The starting design was an antibody Fv directed at a helix-turn-helix domain protein. All structures and binding effects described here were computed with a model, and none was measured.

Target: MPYHFASRKELEDFIQSEVLGVAETLEILGVTYQRLSKLIESGRITPIKSFQKDKLFFRIDVEALAQELKELRKKYRPYDAE

Starting design: VH: QVQLVESGGNVVQPGRSLRLSCTASGFKSNNFGMHWVRQAPDKGLEWVAIIRYFEGKKFYADSVKGRFTISRDNSKDTLYLQMNSLRAEDTAVYYCAKRGKSESQGNNGFVWGQGTTVTVSS VL: DIQMTQSPSTLSASVGDRVTITCRASQSIEYLLAWYQQKPGKAPKLLIYKEDDLQSGVPSRFSGSGSGTEFTLTISGLQPDDFATYYCQQYAGGFTFGQGTKVEIK

Predicted structure:
């Protein structure tokens, strides 16, 4: 399904809300940087772009992984916080 | 511009309750993790709590678990900290904060409010 | 938990001095470190993020360096406005602050 933006402002608003850096991604996933690095390495999540000091992710991909991690905790450790 | 304004700080006796508020403007607060950070008199900064924007998950520092509750009202762009069973060691300036995203909206560091003072004394 | 050890606790310096403040992390935090300046009665003010990126509006005499576990804030040519307390903060796993460094006039 293609994305359509009627203006530069609409595109900017999308980026502000739907494109996340590493710091925001760690907050959503509730993991350390080392854990995120392993998730990337294993292909569990793929950055849309990488820089020397940051990586960009789509929010939808981060939230999907967050849900997957939550469900895995329920399956094996249903009482674990986090 | 991003603004965070805390309120509700007061002088209270130990064992009492107090609710702090933080009104956010210049961003959609439900798209960001929101934090409380405190600083006791003549002490360093201590992170207190986060409410994460994914599913509203909450996480607390051990020193406040079971006594403090972070929450938000997205219709008012307002963050809350409900503080129950207050102790003398909870005396501090309480700051509301969020993670920055870009230079125009801050950065990877915290964007801070001005703080509200809570004093817990007999 | 990732612990941040900041040194020195207090530093006496004169206007024009070069001052160096150090933070050590208990484990690698890569580049996920910020520096804040705080004056009495004020909220912390962001100086540096991502280890060495200068926040807009911060004078160029402030710089950050380091990586992994050891990080340094440097003030080249200390000014009267720079007498304050400085904090590092990691955000690679949780949110931990160093205990602060008070920079005082000599």
């Amino acid at each position: 399904m293609p994305y359509h933006f009627a203006s530069r402002k609409e595109l900017e608003d999308f980026i502000q809300s739907e494109v996340l850096g590493v710091a925001e991604t760690l907050e959503i996933l509730g993991v350390t940087y080392q854990r995120l690095s392993k998730l990337i390495e294993s292909g569990r999540i793929t950055p849309i772009k990488s820089f020397q000091k940051d990586k960009l992710f789509f929010r939808i991909d981060v939230e999907a992984l967050a849900q997957e991690l939550k469900e895995l905790r329920k399956k094996y450790r249903p009482y674990d916080a986090e | 511009q991003v603004q965070l304004v805390e309120s509700g700080g007061n002088v209270v006796q130990p064992g009492r309750s107090l609710r702090l508020s933080c009104t956010a403007s210049g961003f959609k607060s439900n798209n960001f993790g929101m934090h409380w950070v405190r600083q006791a008199p003549d002490k360093g900064l201590e992170w207190v709590a986060i409410i994460r924007y994914f599913e509203g998950k909450k996480f607390y520092a051990d020193s406040v678990k079971g006594r403090f509750t972070i929450s938000r009202d997205n219709s008012k762009d307002t963050l809350y900290l409900q503080m129950n069973s207050l102790r003398a060691e909870d005396t501090a300036v309480y700051y509301c904060a969020k993670r920055g995203k870009s230079e125009s909206q801050g950065n990877n560091g915290f964007v801070w409010g001005q703080g509200t003072t809570v004093t817990v004394s007999s | 938990d990732i612990q941040m050890t900041q040194s020195p606790s207090t530093l006496s310096a004169s206007v024009g001095d070069r001052v160096t403040i150090t933070c050590r992390a208990s484990q690698s935090i890569e580049y996920l470190l910020a520096w804040y300046q705080q004056k009495p009665g004020k909220a912390p003010k962001l100086l540096i993020y991502k280890e060495d990126d200068l926040q807009s509006g911060v004078p160029s005499r402030f710089s950050g360096s380091g990586s992994g576990t050891e990080f340094t804030l440097t003030i080249s040519g200390l000014q009267p406005d720079d007498f304050a307390t400085y904090y590092c903060q990691q955000y690679a796993g949780g949110f931990t602050f160093g205990q602060g460094t008070k920079v005082e006039i000599k």

Residues are numbered sequentially along each chain, not by an antibody scheme. The heavy chain lay across the target's helices, with H35, I50 and R99 gathered around target E27, and K101 salt-bridged to target E24. Its CDR-H2 loop reached target I28 and the helical stretch from E63 to R73. The light chain rested against target V22, A23 and Y33 and made salt bridges to the target loop carrying K53 and D54. Each round was compared with the best design so far, called the reference.

## Round 1: heavy-chain H35→I + E55→Y

H35 in CDR-H1 hydrogen-bonded to target E27, and E55 in CDR-H2 formed a salt bridge with target K70. Our model estimated that the pair diminished binding, and it was dropped. I35 made no steady contact, while Y55 lay against K70 without an opposing charge. Either lost polar interaction could have been responsible.

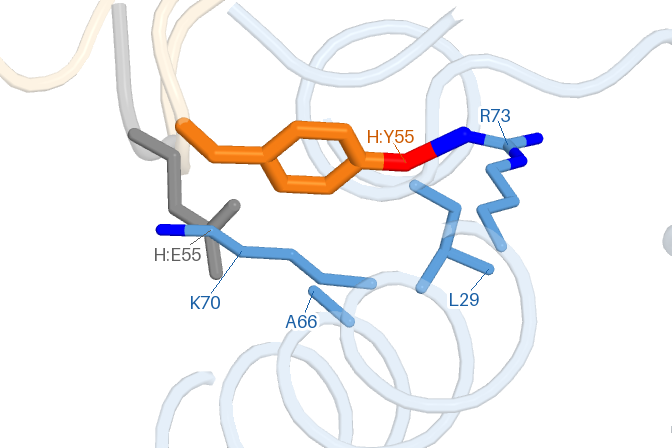
Heavy-chain E55→Y near target K70 and R73, with the old binder laid onto the new pose, the old side chain gray, the new one orange and target residues blue. Throughout, dashed lines are the polar contacts of just the one model drawn; the text counts only contacts that most of the models share.

## Round 2: heavy-chain R99→A

R99 in CDR-H3 lay against target A23 and E27 and formed a salt bridge with the latter. The variant, modelled with the target, appeared a much weaker binder and was discarded. It could not be placed reliably. Alanine was probably too short to fill the space over these two residues.

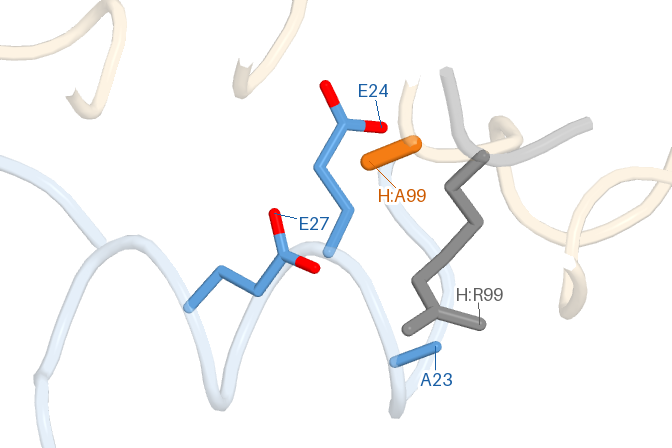
Heavy-chain R99→A beside target A23, E24 and E27.

## Round 3: heavy-chain N108→K + light-chain Y31→R

Heavy-chain N108 in CDR-H3 touched target A23, and light-chain Y31 in CDR-L1 rested on target K53. With both mutations in place, predicted binding was far weaker, so the reference stood. No dependable pose emerged. An arginine beside K53 may have been repelled, or a lysine may have fitted poorly against A23.

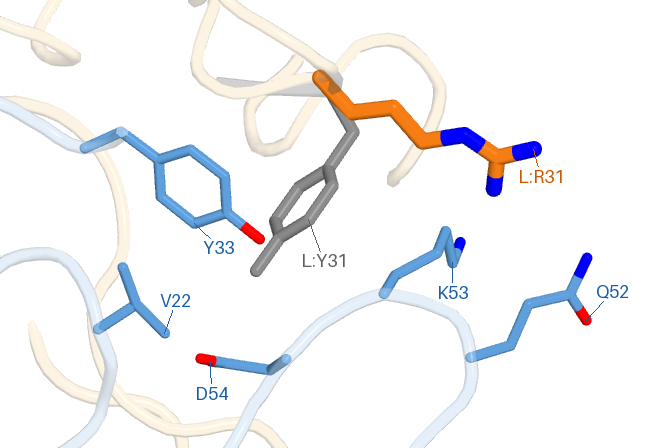
Light-chain Y31→R near target Y33, K53 and D54.

## Round 4: heavy-chain Y53→I + R99→Y

Y53 in CDR-H2 contacted target I28 and R59, while R99 covered target A23 and E27. The variant's complex was predicted to be looser, and neither mutation was kept. I53 retained only I28, and Y99 only A23. Light-chain F95 also lost E27, so thinner packing around that glutamate may have contributed.

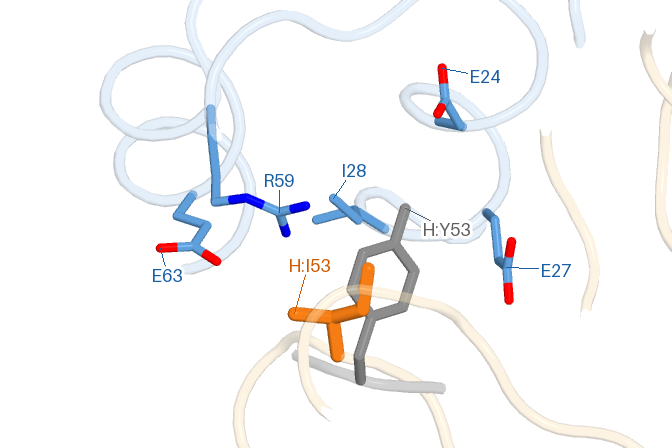
Heavy-chain Y53→I near target I28, R59 and E63.

## Round 5: heavy-chain N31→S

N31 in CDR-H1 made a backbone hydrogen bond to target R59. With serine there, the binder was expected to bind about as well as before, and the reference was unchanged. S31 only grazed target S17 and R59, which suggested that the original bond contributed little.

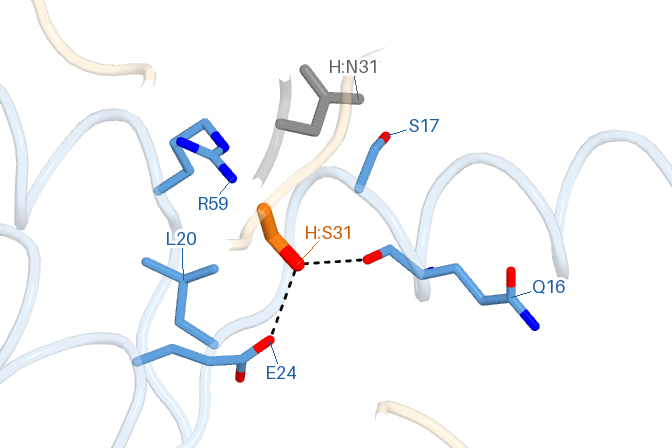
Heavy-chain N31→S near target S17 and R59.

## Round 6: heavy-chain F54→V + R99→W

F54 in CDR-H2 spanned target I28, E63, A66 and Q67, and R99 paired with target E27. Our model estimated that these mutations weakened binding, and they were set aside. V54 reached only I28 and E63. W99 still covered A23 and E27, but its rigid, bulky ring may have suited the site less well than a flexible chain.

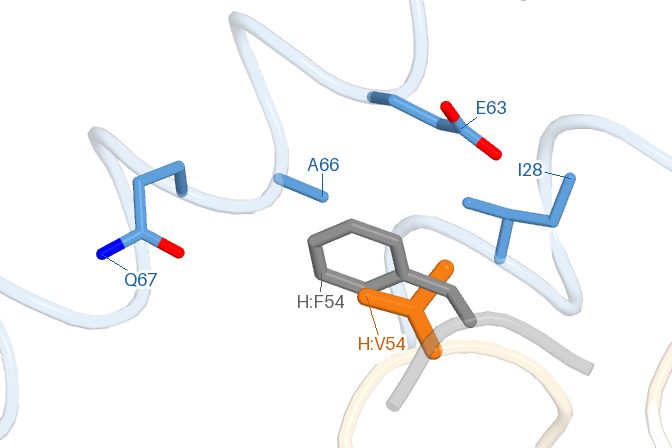
Heavy-chain F54→V among target I28, E63, A66 and Q67.

## Round 7: light-chain G93→R

G93 in CDR-L3 made only glancing contact with target T32. In the modelled complex, the variant appeared a far weaker binder, and it was not retained. Its pose was too uncertain to interpret. Glycine needs little room and permits unusual backbone angles, either of which could have mattered beside light-chain A92, whose backbone bonded to that of target Y33.

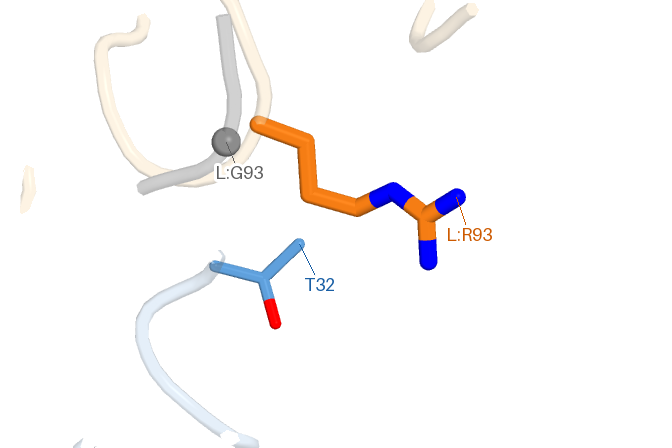
Light-chain G93→R beside target T32.

## Round 8: heavy-chain F54→V + R99→D

In the reference, F54 bridged target I28 and the helix bearing A66, and R99 offset the charge of target E27. With this pair in place, computed binding was much weaker, and the reference remained. The model found no convincing pose. Since round 6 shared F54→V, the steeper decline pointed to D99, presumably too short and repelled by target E24 and E27.

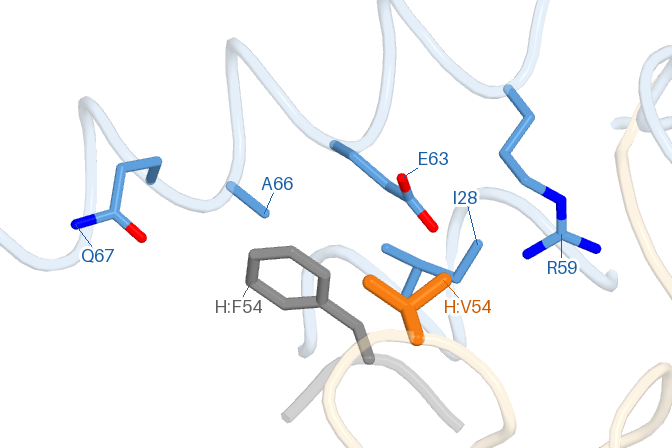
Heavy-chain F54→V near target I28, E63 and A66, with the variant laid onto the earlier design's pose.

## Round 9: heavy-chain K57→E

K57 in CDR-H2 sat close to target R73, another positive residue. The complex bearing K57→E was predicted to be tighter, and this variant became the reference. E57 formed a salt bridge with R73, so turning repulsion into attraction was the likely cause. Heavy-chain G33 also gained a backbone hydrogen bond to target E27, while heavy-chain Y53 lost its packing against target R59.

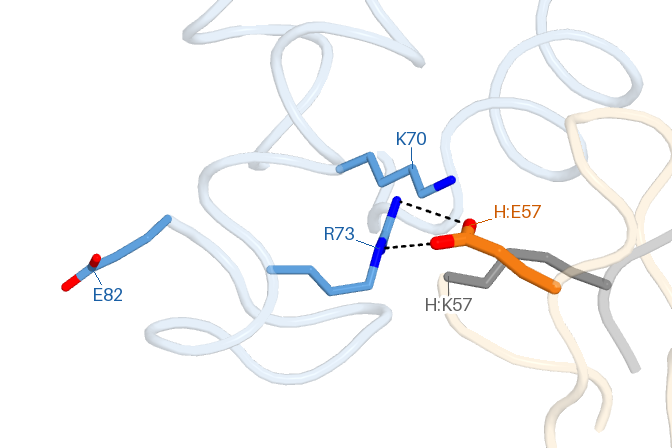
Heavy-chain K57→E near target K70 and R73.

## Round 10: heavy-chain N31→R + R99→L

N31 now only brushed target R59, while R99 lay against target A23 and E24 and kept its salt bridge to E27. The binder carrying both mutations was expected to bind better, and it became the reference, with E57 retained. R31 formed a salt bridge with target E18 and leaned on R59 despite their like charges. L99 packed against A23 and E27.

A charge at position 99 was thus apparently dispensable, and a medium-sized hydrophobic side chain could serve. The gain could not be assigned to either mutation alone.

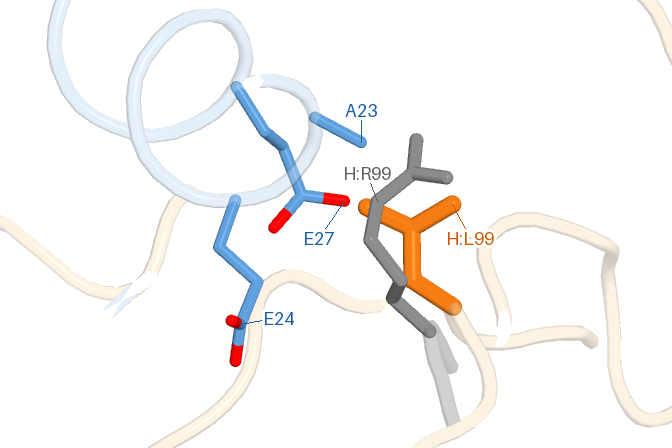
Heavy-chain R99→L beside target A23, E24 and E27.

## Round 11: heavy-chain K101→R + N107→D

In CDR-H3, K101 hydrogen-bonded to the backbone of target Q16 and V19 and paired with target E24, whereas N107 had no steady contact. Our model estimated that the mutations left binding essentially unchanged, and they were not adopted. R101 kept the Q16 bond and the salt bridge, probably preserving lysine's main role, but lost V19 and approached the positive target R59. D107 made no lasting contact.

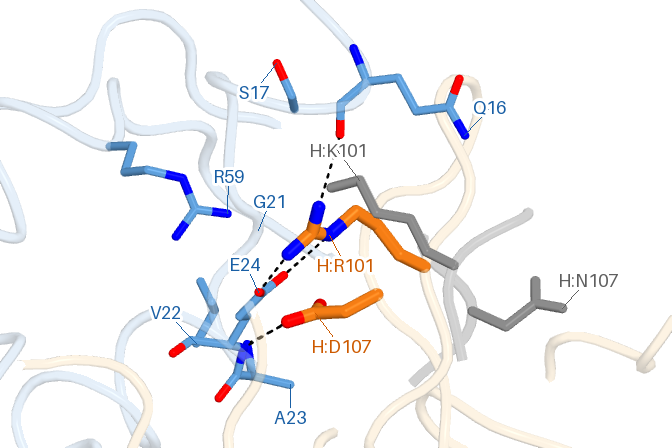
Heavy-chain K101→R + N107→D near target Q16, E24 and R59.

## Round 12: heavy-chain L99→Q + S104→R

L99 covered target A23 and E27, and S104 in CDR-H3 had no consistent partner. The modelled variant appeared a much weaker binder and was dropped. Q99 lost A23, and heavy-chain H35 lost its hydrogen bond to E27. R104 bonded to target Q16 but came near target K9. Poorer packing at position 99, repulsion at 104, or both may have been responsible.

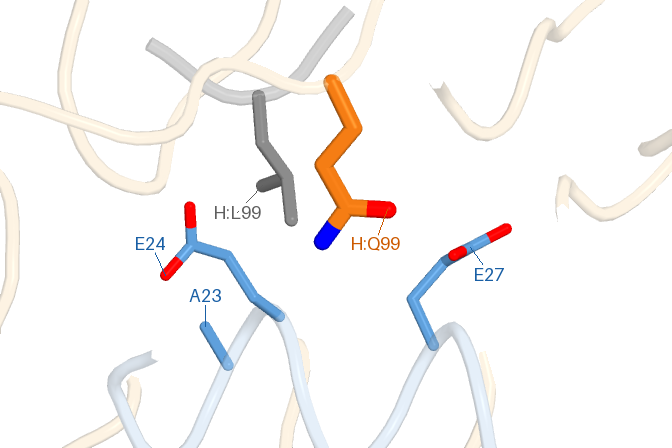
Heavy-chain L99→Q beside target A23, E24 and E27.

## Round 13: heavy-chain K101→R + light-chain G93→S

Heavy-chain K101 engaged target Q16, V19 and E24, and light-chain G93 skimmed target T32. With both replaced, predicted binding was far weaker, and the reference held. R101 behaved much as in round 11. S93 pressed against T32, while light-chain S28 lost a backbone hydrogen bond to target Q34 and light-chain D53 lost its salt bridge to target K53. Because R101 had been tolerated alongside D107, serine was the likelier cause, perhaps by shifting the light chain.

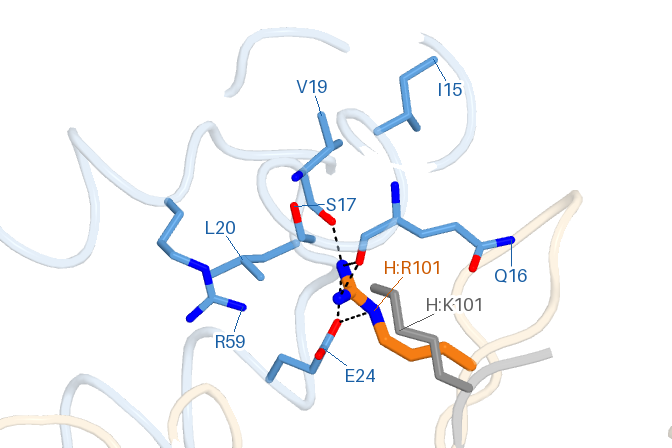
Heavy-chain K101→R near target Q16, V19, E24 and R59.

## Round 14: heavy-chain R52→L + light-chain G93→Y

Heavy-chain R52 in CDR-H2 hydrogen-bonded to the backbone of target E27, touched target G30 and lay near target R73. Light-chain G93 was just within reach of target T32. The variant's complex was predicted to be much looser, and neither mutation was carried forward.

L52 touched E27 without the hydrogen bond. Y93 reached target T32, Y76 and P78, but heavy-chain L99 lost target A23, and heavy-chain K101 lost its bond to target V19. The result fitted a need for glycine at position 93, although R52→L could also have contributed.

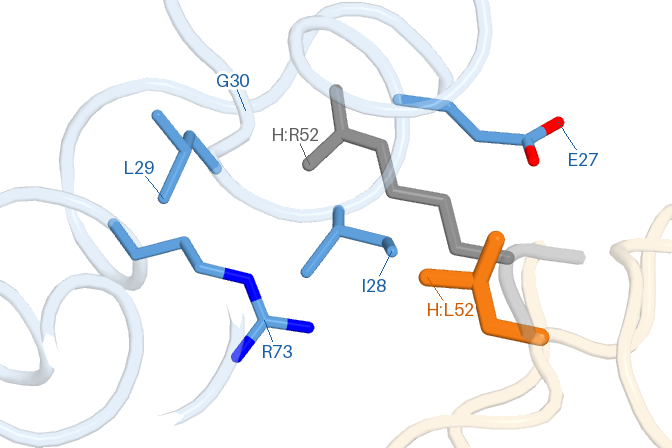
Heavy-chain R52→L near target E27, G30 and R73.

## Round 15: heavy-chain F54→V

In this reference, F54 rested on target E63, A66 and Q67. With valine instead, the binder was expected to bind about equally well, and F54 stayed. V54 kept E63 and A66, so the aromatic ring seemed unnecessary. This suggested that position 99 had driven the losses in rounds 6 and 8, although those used an earlier reference.

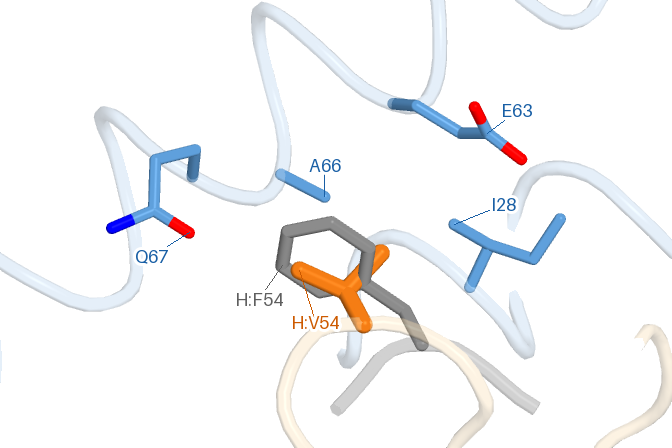
Heavy-chain F54→V near target E63, A66 and Q67.

## Round 16: light-chain Y31→L + K50→P

Y31 lay against target K53 and hydrogen-bonded to the backbone of target D54. K50 in CDR-L2 made a backbone hydrogen bond to K53 and a salt bridge to D54. Our model estimated that the pair sharply diminished binding, and it was discarded. No reliable pose was obtained. Neither new side chain could form hydrogen bonds, and proline may also have distorted CDR-L2.

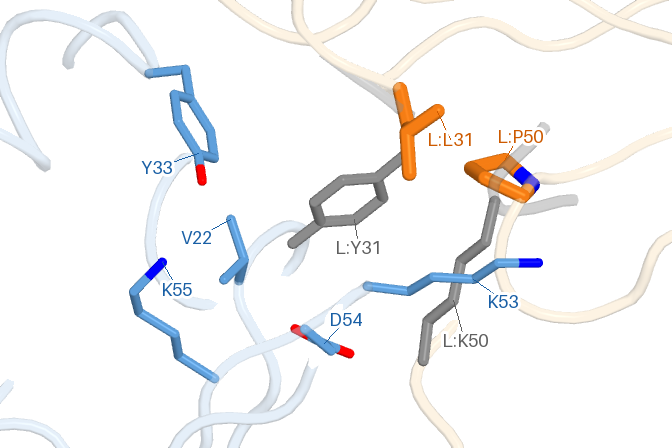
Light-chain Y31→L + K50→P beside target K53, D54 and K55.

## Final design

The best design overall came from round 10 and carried heavy-chain N31→R, K57→E and R99→L. It was predicted to bind far better than the starting design, with moderate confidence in the modelled interface.

Final design: VH: QVQLVESGGNVVQPGRSLRLSCTASGFKSNRFGMHWVRQAPDKGLEWVAIIRYFEGEKFYADSVKGRFTISRDNSKDTLYLQMNSLRAEDTAVYYCAKLGKSESQGNNGFVWGQGTTVTVSS VL: DIQMTQSPSTLSASVGDRVTITCRASQSIEYLLAWYQQKPGKAPKLLIYKEDDLQSGVPSRFSGSGSGTEFTLTISGLQPDDFATYYCQQYAGGFTFGQGTKVEIK

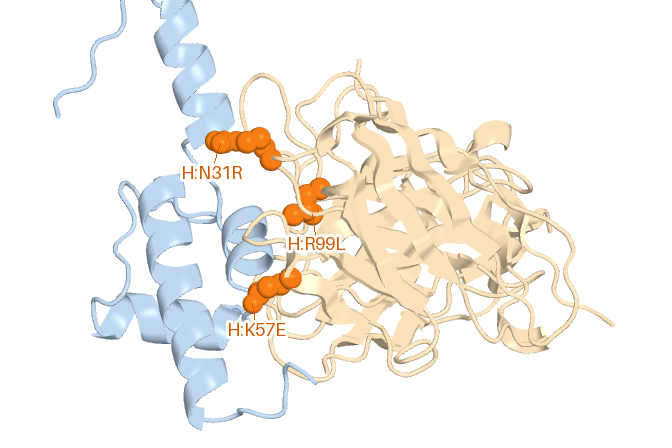
The whole final complex, with the target pale blue, the binder pale orange and the side chains that differ from the start as orange spheres.

## What the target wants

The predictions favored close packing over target A23 and E27, with hydrogen bonds to E27 from heavy-chain G33, H35 and R52. At heavy-chain 99, arginine or leucine served, the latter tested alongside R31. Alanine and aspartate were strongly disfavored there, and variants with tyrosine, tryptophan or glutamine also fared worse, though always with a second mutation.

Around this center, the predictions favored complementary charges. The clearest case was an acid at heavy-chain 57 facing target R73. The best design also set heavy-chain E55 against target K70, R31 against target E18, and K101 against target E24, where arginine seemed acceptable too. Heavy-chain 54 accepted phenylalanine or valine.

On the light chain, the predictions favored retaining Y31 and K50 against target K53 and D54, although neither was changed alone. They also favored glycine at light-chain 93, beside target T32: every variant with a side chain there, even one that added contacts, was predicted to bind far worse.